The target is an exonuclease domain-containing protein from Nocardiaceae, possibly a single domain of a larger protein. The site is a patch where a strand runs beside a helix, with another helix and loops at its edges.

Target sequence: MSVDGFVFVDLETTGTRAAEHEILEIGFALYSVDLEPVERFEMLAVTTGTAVLIERVRNDPAYDFITRMHTKNGLFAELEKQLVTLGDNVPEDLSGYESEIVDILARWGVDESTPLCGCSHRMDREFLDRWLPKVEAMFSYRMIDARSFCEAGAILDAGRTAERLQLVDEYGTANHRVAEDIHYAANLLRVFHDRAPIPFGA

The binder is a nanobody (VHH) that starts as: QVQLQESGGGLVQPGGSLRLSCAASGSVSSIKAMGWYRQPPGKQREWVATIIGKLIISYADSVKGRFAISRDNAKNTVYLQMNDLKPEDTAVYYCNAYTEGGDSWGQGTQVTVSS

Predicted complex (target, then binder):
């Protein structure tokens, strides 16, 4: 059965270019037709190369912003802990997760008619195409980008849009972790369709 | 053709703990994911936690940090450790297994957190 509602994505990465950068965290969430959370999964994208990757990023001045961000939000520490937790079960590359991700998305009813939802997620989709191409291919080429409503609103009614963004921010801000960032994207979509935001963690 | 049997529910005071179990039998090799859902009084069933394969575990925001899902593959059993229980955790808790043929559900076990 096809999805009844919305499927959101967010990725955390080492940068903005799929050809040069790698995925660190993956999140997908199912929302109802009323834009209420139904189910979510999130995962740390650890592979046998992750320890070397983190060290390289930390030691490269070109990544200073990424390093500060993922140190502050705890992502690097969680990746290192997950490497220990998984031990011998750590896959060699992201393809080792792909069938499990496909299974849960299929359970939600994702098929080629399902638009991919998110916020400024064209970049995320490029990373999926590079690193998890079977996951990317499950979705329609169409997207629902919550940022587009903000951009249009800023042109059409800047004052109302500023009020809407302030309201969303009161219910939780993006912090470059997939669960919080998906929640933010869903609240943007809610507010621009005259629905109250939902508190993070409710 | 998967049968699920929950156990471990009961009455507990706020701040207390319970551990739910869900034993799977039948065509257990067809199971792709297992999880817990709950139905609070007068509300629709809501997702609590999922474990997929060996690698992916996820939680609803309302329980993250308080609940832990785990699995014993040798026994085909999934557990839900529930700590720091609150009155809003009161619900019938259902075990779920996702298979090629769709979802299988247990009969449910009542958890009551008295205020």
């Amino acid at each position: 059965m096809s999805v009844d509602g919305f499927v959101f994505v967010d990725l955390e990465t080492t940068g903005t270019r799929a050809a040069e950068h790698e995925i660190l965290e993956i999140g997908f969430a199912l929302y109802s037709v009323d834009l209420e959370p139904v189910e979510r999964f999130e995962m740390l994208a650890v592979t046998t190369g992750t320890a070397v990757l983190i060290e390289r990023v930390r030691n490269d001045p070109a990544y200073d912003f990424i390093t500060r961000m993922h140190t502050k939000n705890g992502l690097f520490a969680e990746l290192e802990k997950q490497l220990v937790t998984l031990g011998d079960n750590v896959p060699e590359d992201l393809s080792g997760y792909e069938s499990e991700i496909v299974d849960i998305l299929a359970r939600w009813g994702v098929d080629e008619s399902t638009p991919l939802c998110g916020c400024s997620h064209r970049m995320d989709r490029e990373f999926l195409d590079r690193w998890l191409p079977k996951v990317e291919a499950m979705f329609s080429y169409r997207m629902i980008d919550a940022r587009s409503f903000c951009e249009a609103g800023a042109i059409l009614d800047a004052g109302r849009t500023a009020e809407r963004l302030q309201l969303v921010d009161e219910y939780g801000t993006a912090n470059h972790r997939v669960a919080e960032d998906i929640h933010y994207a869903a609240n943007l979509l809610r507010v621009f369709h005259d629905r109250a935001p939902i508190p993070f963690g409710a | 053709q998967v049968q699920l049997q929950e156990s471990g529910g009961g009455l507990v005071q706020p701040g207390g703990s319970l551990r739910l179990s869900c034993a799977a039998s039948g065509s257990v090799s067809s199971i792709k994911a297992m999880g817990w859902y709950r139905q609070p009084p007068g509300k629709q069933r809501e997702w609590v936690a999922t474990i997929i394969g060996k690698l992916i575990i996820s939680y609803a925001d309302s329980v993250k940090g308080r609940f832990a899902i785990s699995r014993d593959n040798a026994k085909n059993t999934v557990y839900l450790q529930m700590n720091d229980l609150k009155p809003e955790d009161t619900a019938v808790y259902y075990c779920n297994a996702y298979t090629e043929g769709g979802d299988s559900w247990g009969q449910g076990t009542q958890v009551t957190v008295s205020s």

Residues are numbered sequentially along each chain, with no antibody numbering scheme. All structures and outcomes here are computed predictions, not measurements.

The target's strand carries Glu39, Arg40, Phe41, Glu42 and Met43, and the adjacent helix carries Tyr97, Glu100, Asp103, Ile104 and Arg107. The binder approaches with its three CDR loops and part of its framework. Both chains have an Asp103. Every mutation is in the binder, and each mutant is compared with the parent, the best design up to that point.

How does L55Q, in CDR2, alter the way the binder recognises the target? Predicted recognition is about the same, so the parent stays. Leu55 rests against the target's Leu86, Tyr97 and Glu100 and has a backbone hydrogen bond with Glu100. Gln55 keeps only the Leu86 contact, while the binder's Ser58 moves its hydrogen bond from the backbone of target Arg40 to that of Glu42. The position seems to tolerate a flexible polar side chain.

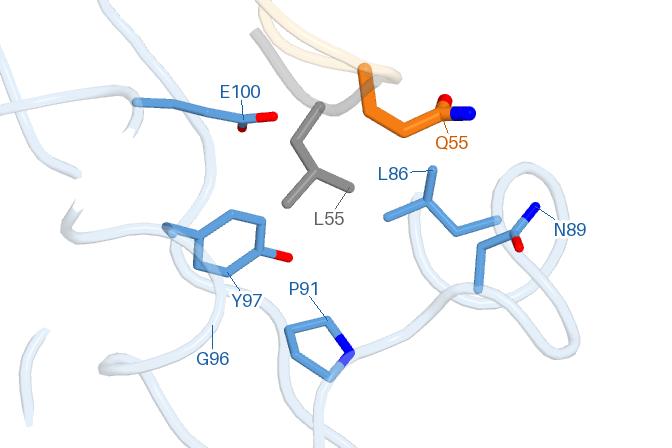
L55Q near target Leu86, Tyr97 and Glu100, with the old side chain in gray, the new one in orange and target residues in blue. These views use one predicted model apiece and draw its polar contacts as dashes; the discussion ignores those that don't recur across predictions.

Suppose S58L in CDR2 and Y98T in CDR3 were present. Would this become a poorer binder? Yes, a far poorer one by prediction, and the parent stays. In the parent, Ser58 touches target Phe41 and hydrogen-bonds to the Arg40 backbone, while Tyr98 lies against target Arg107. The mutant cannot be placed reliably on the target. Leucine lacks serine's hydroxyl and threonine lacks tyrosine's reach, so either change could be responsible.

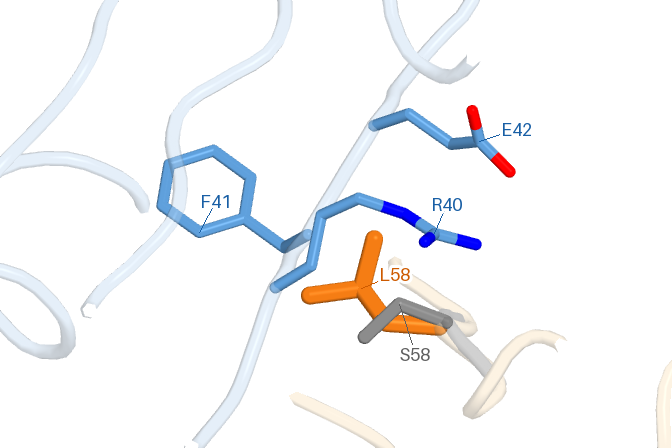
S58L, laid onto the parent's pose, beside target Arg40, Phe41 and Glu42.

How do I52N and L55R, both in CDR2, change affinity for the target? They are predicted to raise it, and this mutant becomes the parent. Arg55 keeps leucine's contacts with target Leu86, Tyr97 and Glu100, and reaches Asn89 too. It also forms a salt bridge with Glu100 and hydrogen bonds to the backbones of Asn89 and Gly96. Asn52 still touches target Ile104 but loses isoleucine's contact with Glu100. Elsewhere, the binder's Ile56 gains contact with Ile104, while Ser58 and Tyr59 lose hydrogen bonds to target Arg40.

Arginine plausibly suits this spot because its long stem can lie along nonpolar surface while its charged tip finds oxygens, although the two mutations are not tested separately.

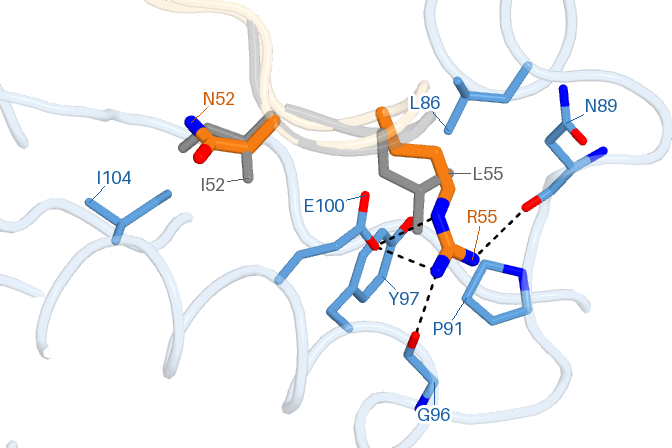
L55R and I52N among target Leu86, Asn89, Gly96, Tyr97, Glu100 and Ile104.

Do K32Y in CDR1 and D103N in CDR3 raise, lower or preserve binding? They lower predicted binding, and neither is kept. Lys32 forms a salt bridge with the target's Asp103, whereas Tyr32 only leans on it. The binder's own Asp103 just grazes target Arg107, and Asn103 makes no lasting contact. A new hydrogen bond from the binder's Asn52 to Arg107 does not make up the difference. Each mutation removes a charge facing an opposite one, which may explain the decline.

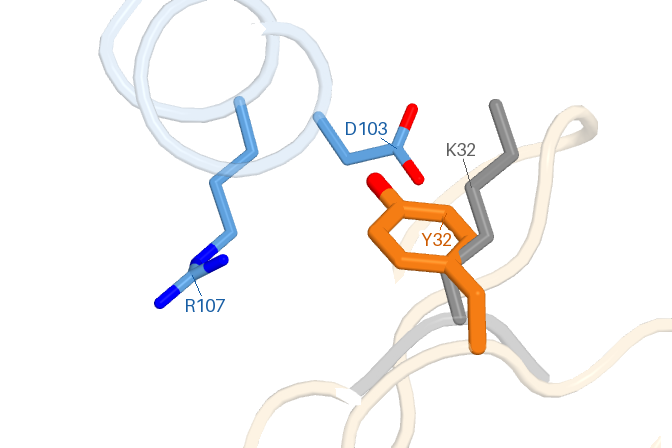
K32Y with target Asp103 and Arg107.

Is D103S likely to improve, impair or maintain binding? It is predicted to impair it severely, so the parent stays. No dependable binding arrangement emerges for the mutant. Because the binder's Asp103 only brushes target Arg107 in this parent, direct contacts do not explain so large an effect. Its negative charge may matter at a distance, or it may help shape CDR3.

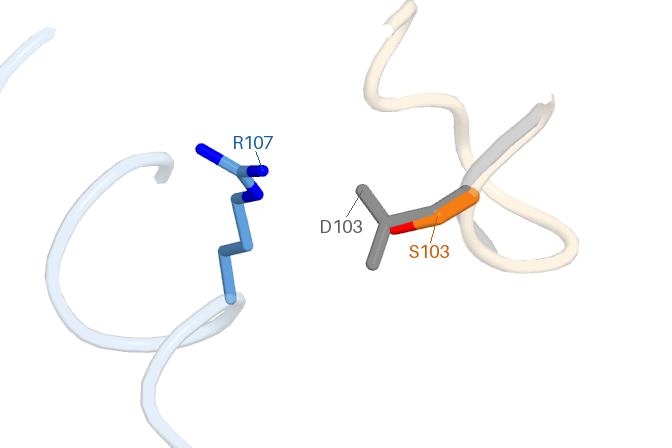
D103S, laid onto the parent's pose, near target Arg107.

What does I56Y, in CDR2, do to binding? It greatly impairs predicted binding and is dropped. Ile56 nestles among target Phe41, Met43, Glu100 and Ile104, where strand meets helix. With tyrosine there, the prediction settles on no clear position for the binder. A compact aliphatic side chain appears to fit this largely hydrophobic spot, and a long, rigid ring may not.

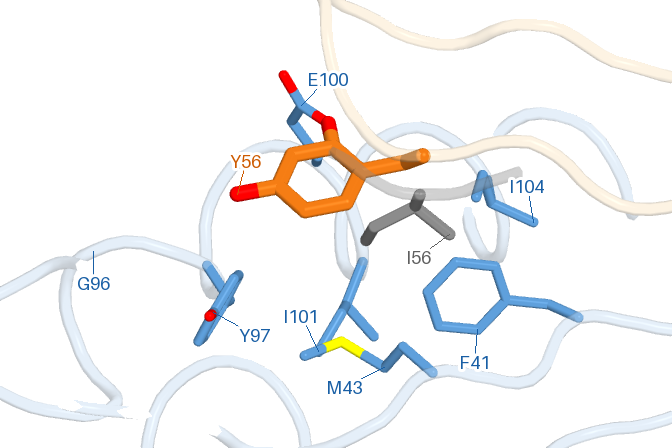
I56Y among target Phe41, Met43, Glu100 and Ile104.

How do G53D and R55L, both in CDR2, alter recognition of the target? Predicted recognition worsens sharply, and the parent stays. The mutant's placement is uncertain. Leucine cannot supply the salt bridge or side-chain hydrogen bonds of Arg55, and aspartate puts a negative charge where Gly53 skims target Glu100. The starting design binds with Leu55 in the prediction, which casts suspicion on Asp53, but that design also has a different residue at 52.

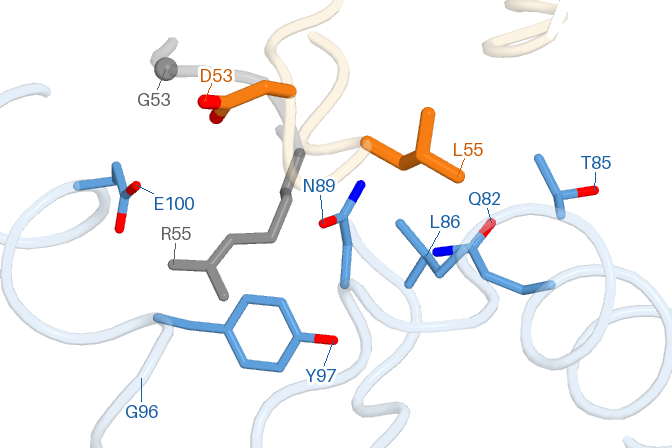
R55L and G53D near target Leu86, Asn89, Tyr97 and Glu100.

Suppose G53I and I56V were present in CDR2. Would this become a poorer binder? Yes, it is predicted to be much poorer, and both are dropped. Again no convincing complex results. Isoleucine adds bulk beside target Glu100 and restricts a backbone that glycine leaves flexible. Valine is one carbon smaller than Ile56 and may underfill the space by target Phe41 and Met43. The two effects cannot be separated.

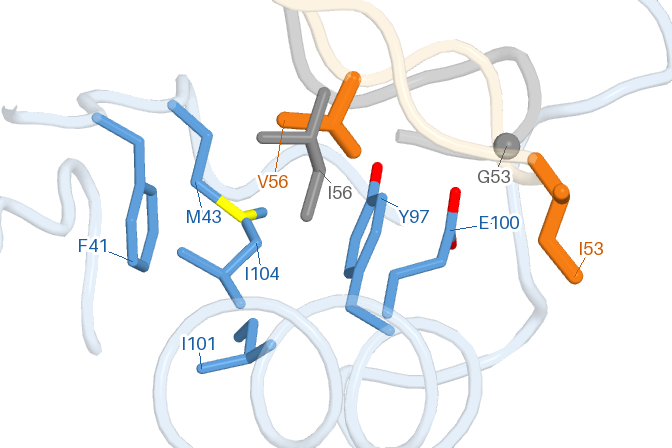
I56V and G53I, laid onto the parent's pose, near target Phe41, Met43, Glu100 and Ile104.

How do T50N and N52I, both in CDR2, change affinity? They are predicted to raise it, and this mutant becomes the parent. Thr50 only grazes target Glu39 and Arg107, while Asn50 hydrogen-bonds to Glu39. Restoring Ile52 extends that position's contact from target Ile104 alone to Phe41 and Glu100 as well. The binder's Tyr59 regains its backbone hydrogen bond with target Arg40, though Arg55, Ile56 and Asp61 give up some contact. The gain could come from better hydrophobic packing, the added hydrogen bonding, or both.

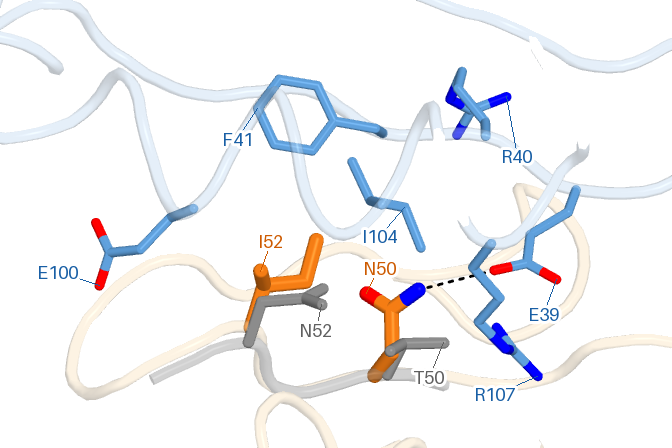
N52I and T50N with target Glu39, Phe41, Glu100 and Ile104.

Does A33I, in CDR1, raise, lower or preserve binding? It raises predicted binding greatly, and the mutant becomes the parent. Ala33 has no lasting contact with the target, but Ile33 reaches the helix at target Asp103, Ile104 and Arg107. The binder's Asp61 also recovers a hydrogen bond to the backbone of target Gly201. Isoleucine probably fills an empty space, covering Ile104 and the nonpolar stems of its charged neighbours.

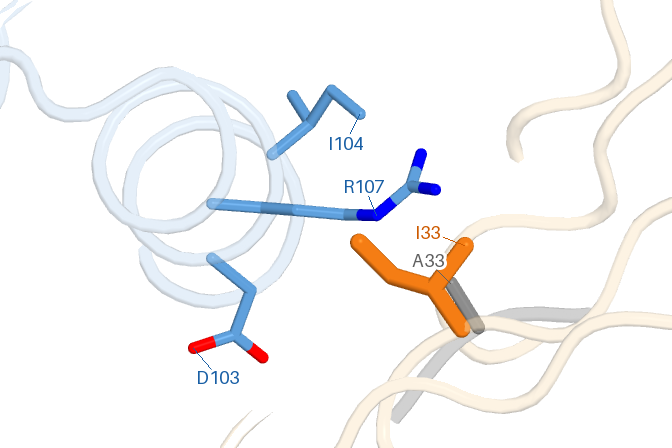
A33I against target Asp103, Ile104 and Arg107.

Is K32Y on its own likely to improve, impair or maintain binding? It is predicted to impair it severely, and Lys32 stays. Tyrosine cannot reproduce lysine's salt bridge with the target's Asp103, and the mutant finds no well-defined place on the target. This supports a need for positive charge here. The contacts do not explain why the earlier mutant pairing K32Y with D103N, made from a different parent, suffers less.

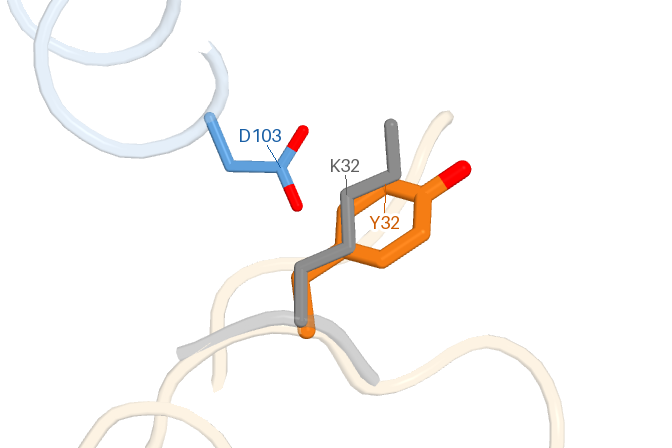
K32Y beside target Asp103.

What does D103W do to binding? It strongly impairs predicted binding, so the parent stays. In this parent, the binder's Asp103 forms a salt bridge with target Arg107. Trp103 still lies against that arginine but offers no opposite charge. Asparagine, serine and tryptophan at this position all appear in weaker mutants, suggesting that the charge matters more than contact alone.

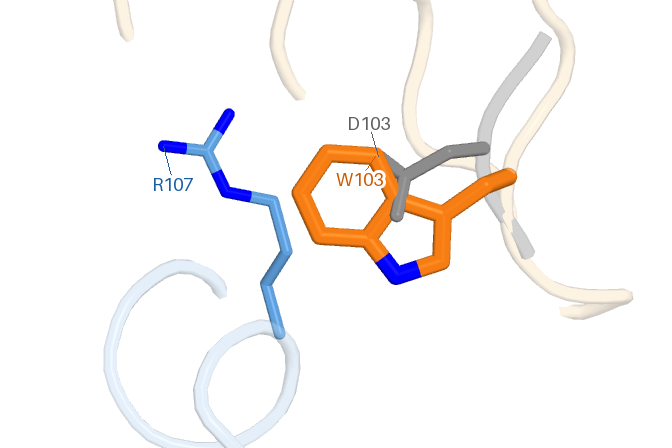
D103W beside target Arg107.

How do N50T in CDR2 and Y98W in CDR3 alter recognition of the target? Predicted recognition is essentially unchanged, and neither is kept. Thr50 gives up the hydrogen bond to target Glu39, and the binder's Asp61 loses its bond to target Gly201. Trp98 keeps tyrosine's contact with target Arg107 and spreads onto the target's Asp103 and Ala106. A larger ring evidently fits, but the extra contact brings no net gain in this pair.

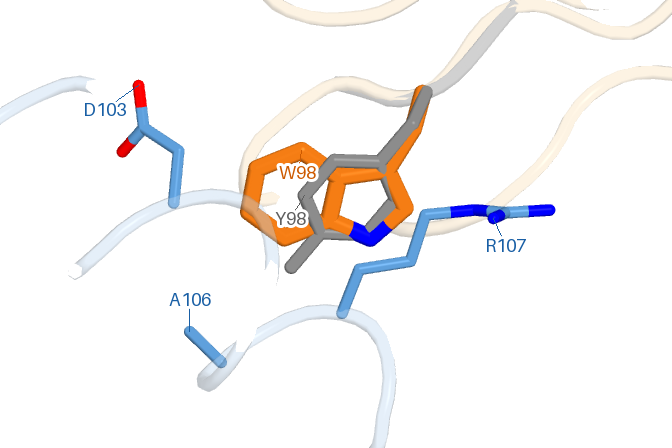
Y98W against target Asp103, Ala106 and Arg107.

Suppose I56R in CDR2 and Y98M in CDR3 were present. Would this become a poorer binder? Yes, far poorer in the prediction, so the parent stays. The mutant has no trustworthy bound position. Arginine brings length and charge to the spot Ile56 fills by target Phe41 and Met43, and methionine removes the ring that lies against target Arg107. Either could do the damage.

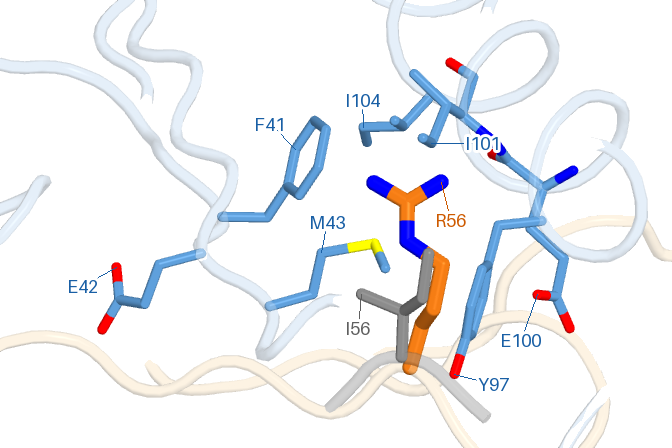
I56R, laid onto the parent's pose, near target Phe41, Met43 and Glu100.

How do R55Y and I56E, both in CDR2, change affinity? They are predicted to lower it sharply, and both are dropped. The binder's location on the target again becomes uncertain. Tyrosine cannot replace the salt bridge from Arg55 to target Glu100, and Glu56 would set a negative charge beside that same glutamate and the hydrophobic Phe41 and Met43. Both changes look unfavourable, though their shares are unknown.

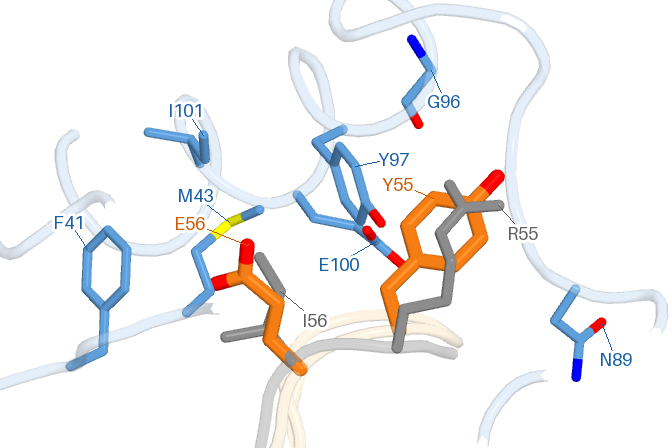
R55Y and I56E, laid onto the parent's pose, near target Phe41, Met43, Tyr97 and Glu100.

Does N50T alone raise, lower or preserve binding? It preserves predicted binding, and the parent keeps Asn50. The hydrogen bond to target Glu39 fades to a slight touch, while the binder's framework Tyr37 gains packing against Glu39. That bond therefore seems dispensable. By inference, the earlier gain from T50N with N52I owes more to Ile52, and Y98W is roughly neutral.

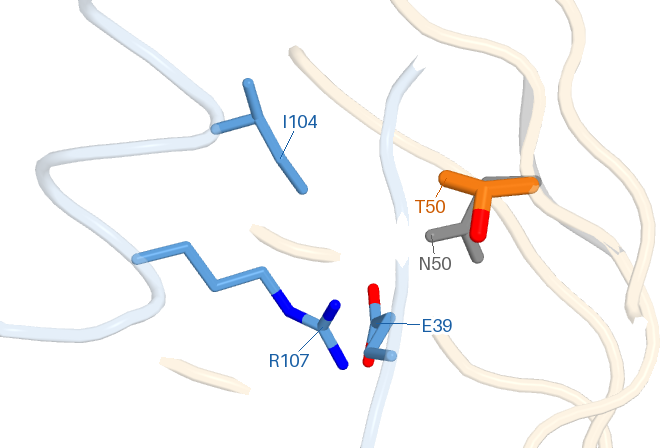
N50T near target Glu39, Ile104 and Arg107.

Is I57T, in CDR2, likely to improve, impair or maintain binding? It is predicted to maintain it, and the parent stays. Isoleucine and threonine alike make only glancing contact with target Glu42. The binder's Lys54 loses a backbone hydrogen bond with target Glu100, and Ser58 loses contact with Phe41, at no clear cost. Position 57 probably lies too far out for this swap to matter.

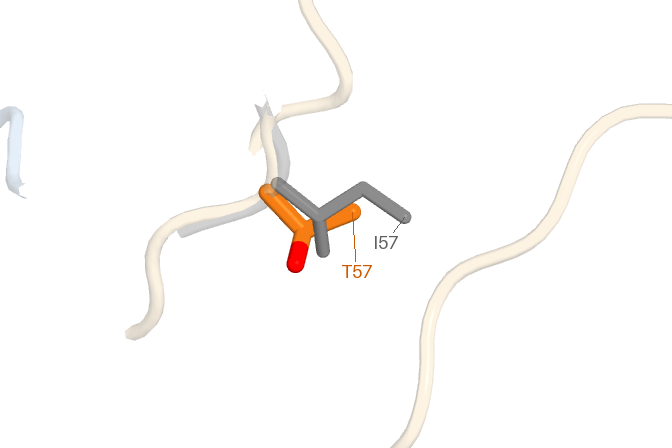
I57T, with no target residue close enough to be drawn.

The best design overall carries A33I, T50N and L55R, with position 52 back at its original isoleucine. It is predicted to bind far better than the starting design, and its modelled interface is a confident one.

Final sequence: QVQLQESGGGLVQPGGSLRLSCAASGSVSSIKIMGWYRQPPGKQREWVANIIGKRIISYADSVKGRFAISRDNAKNTVYLQMNDLKPEDTAVYYCNAYTEGGDSWGQGTQVTVSS

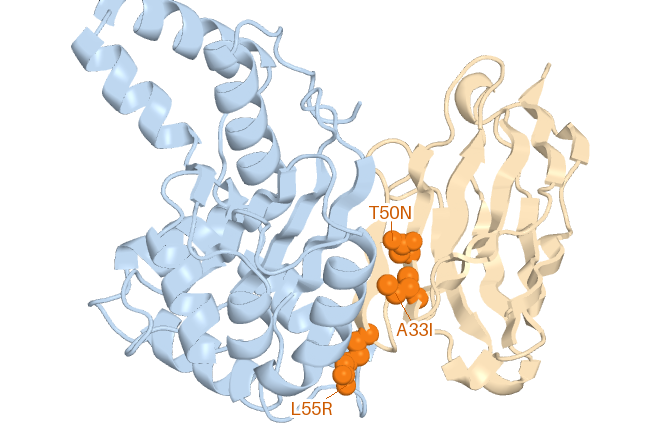
The whole final complex, with the target in pale blue, the binder in pale orange and the side chains that differ from the start as orange spheres.

Against this target, the predictions favour a hydrophobic centre ringed by complementary charges. The binder's Ile33, Ile52 and Ile56 together cover target Phe41, Met43 and Ile104, and filling the space at 33 gives the clearest gain. Around them, the favoured pairings are binder Lys32 with target Asp103, binder Arg55 with target Glu100, and binder Asp103 with target Arg107. An aromatic ring at 98, tyrosine or tryptophan, also suits Arg107. Framework residues Tyr37, Trp47, Asp61 and Lys64 meet the target's strand from Glu39 to Glu42, but their importance is untested.

Binder positions 50 and 57 tolerate threonine. The predictions argue against removing the charge at 32 or 103, and against a bulky ring at 56. They also caution against shrinking or charging position 56, replacing Gly53 or Ser58, and losing the ring at 98, although those changes appear only in paired mutations.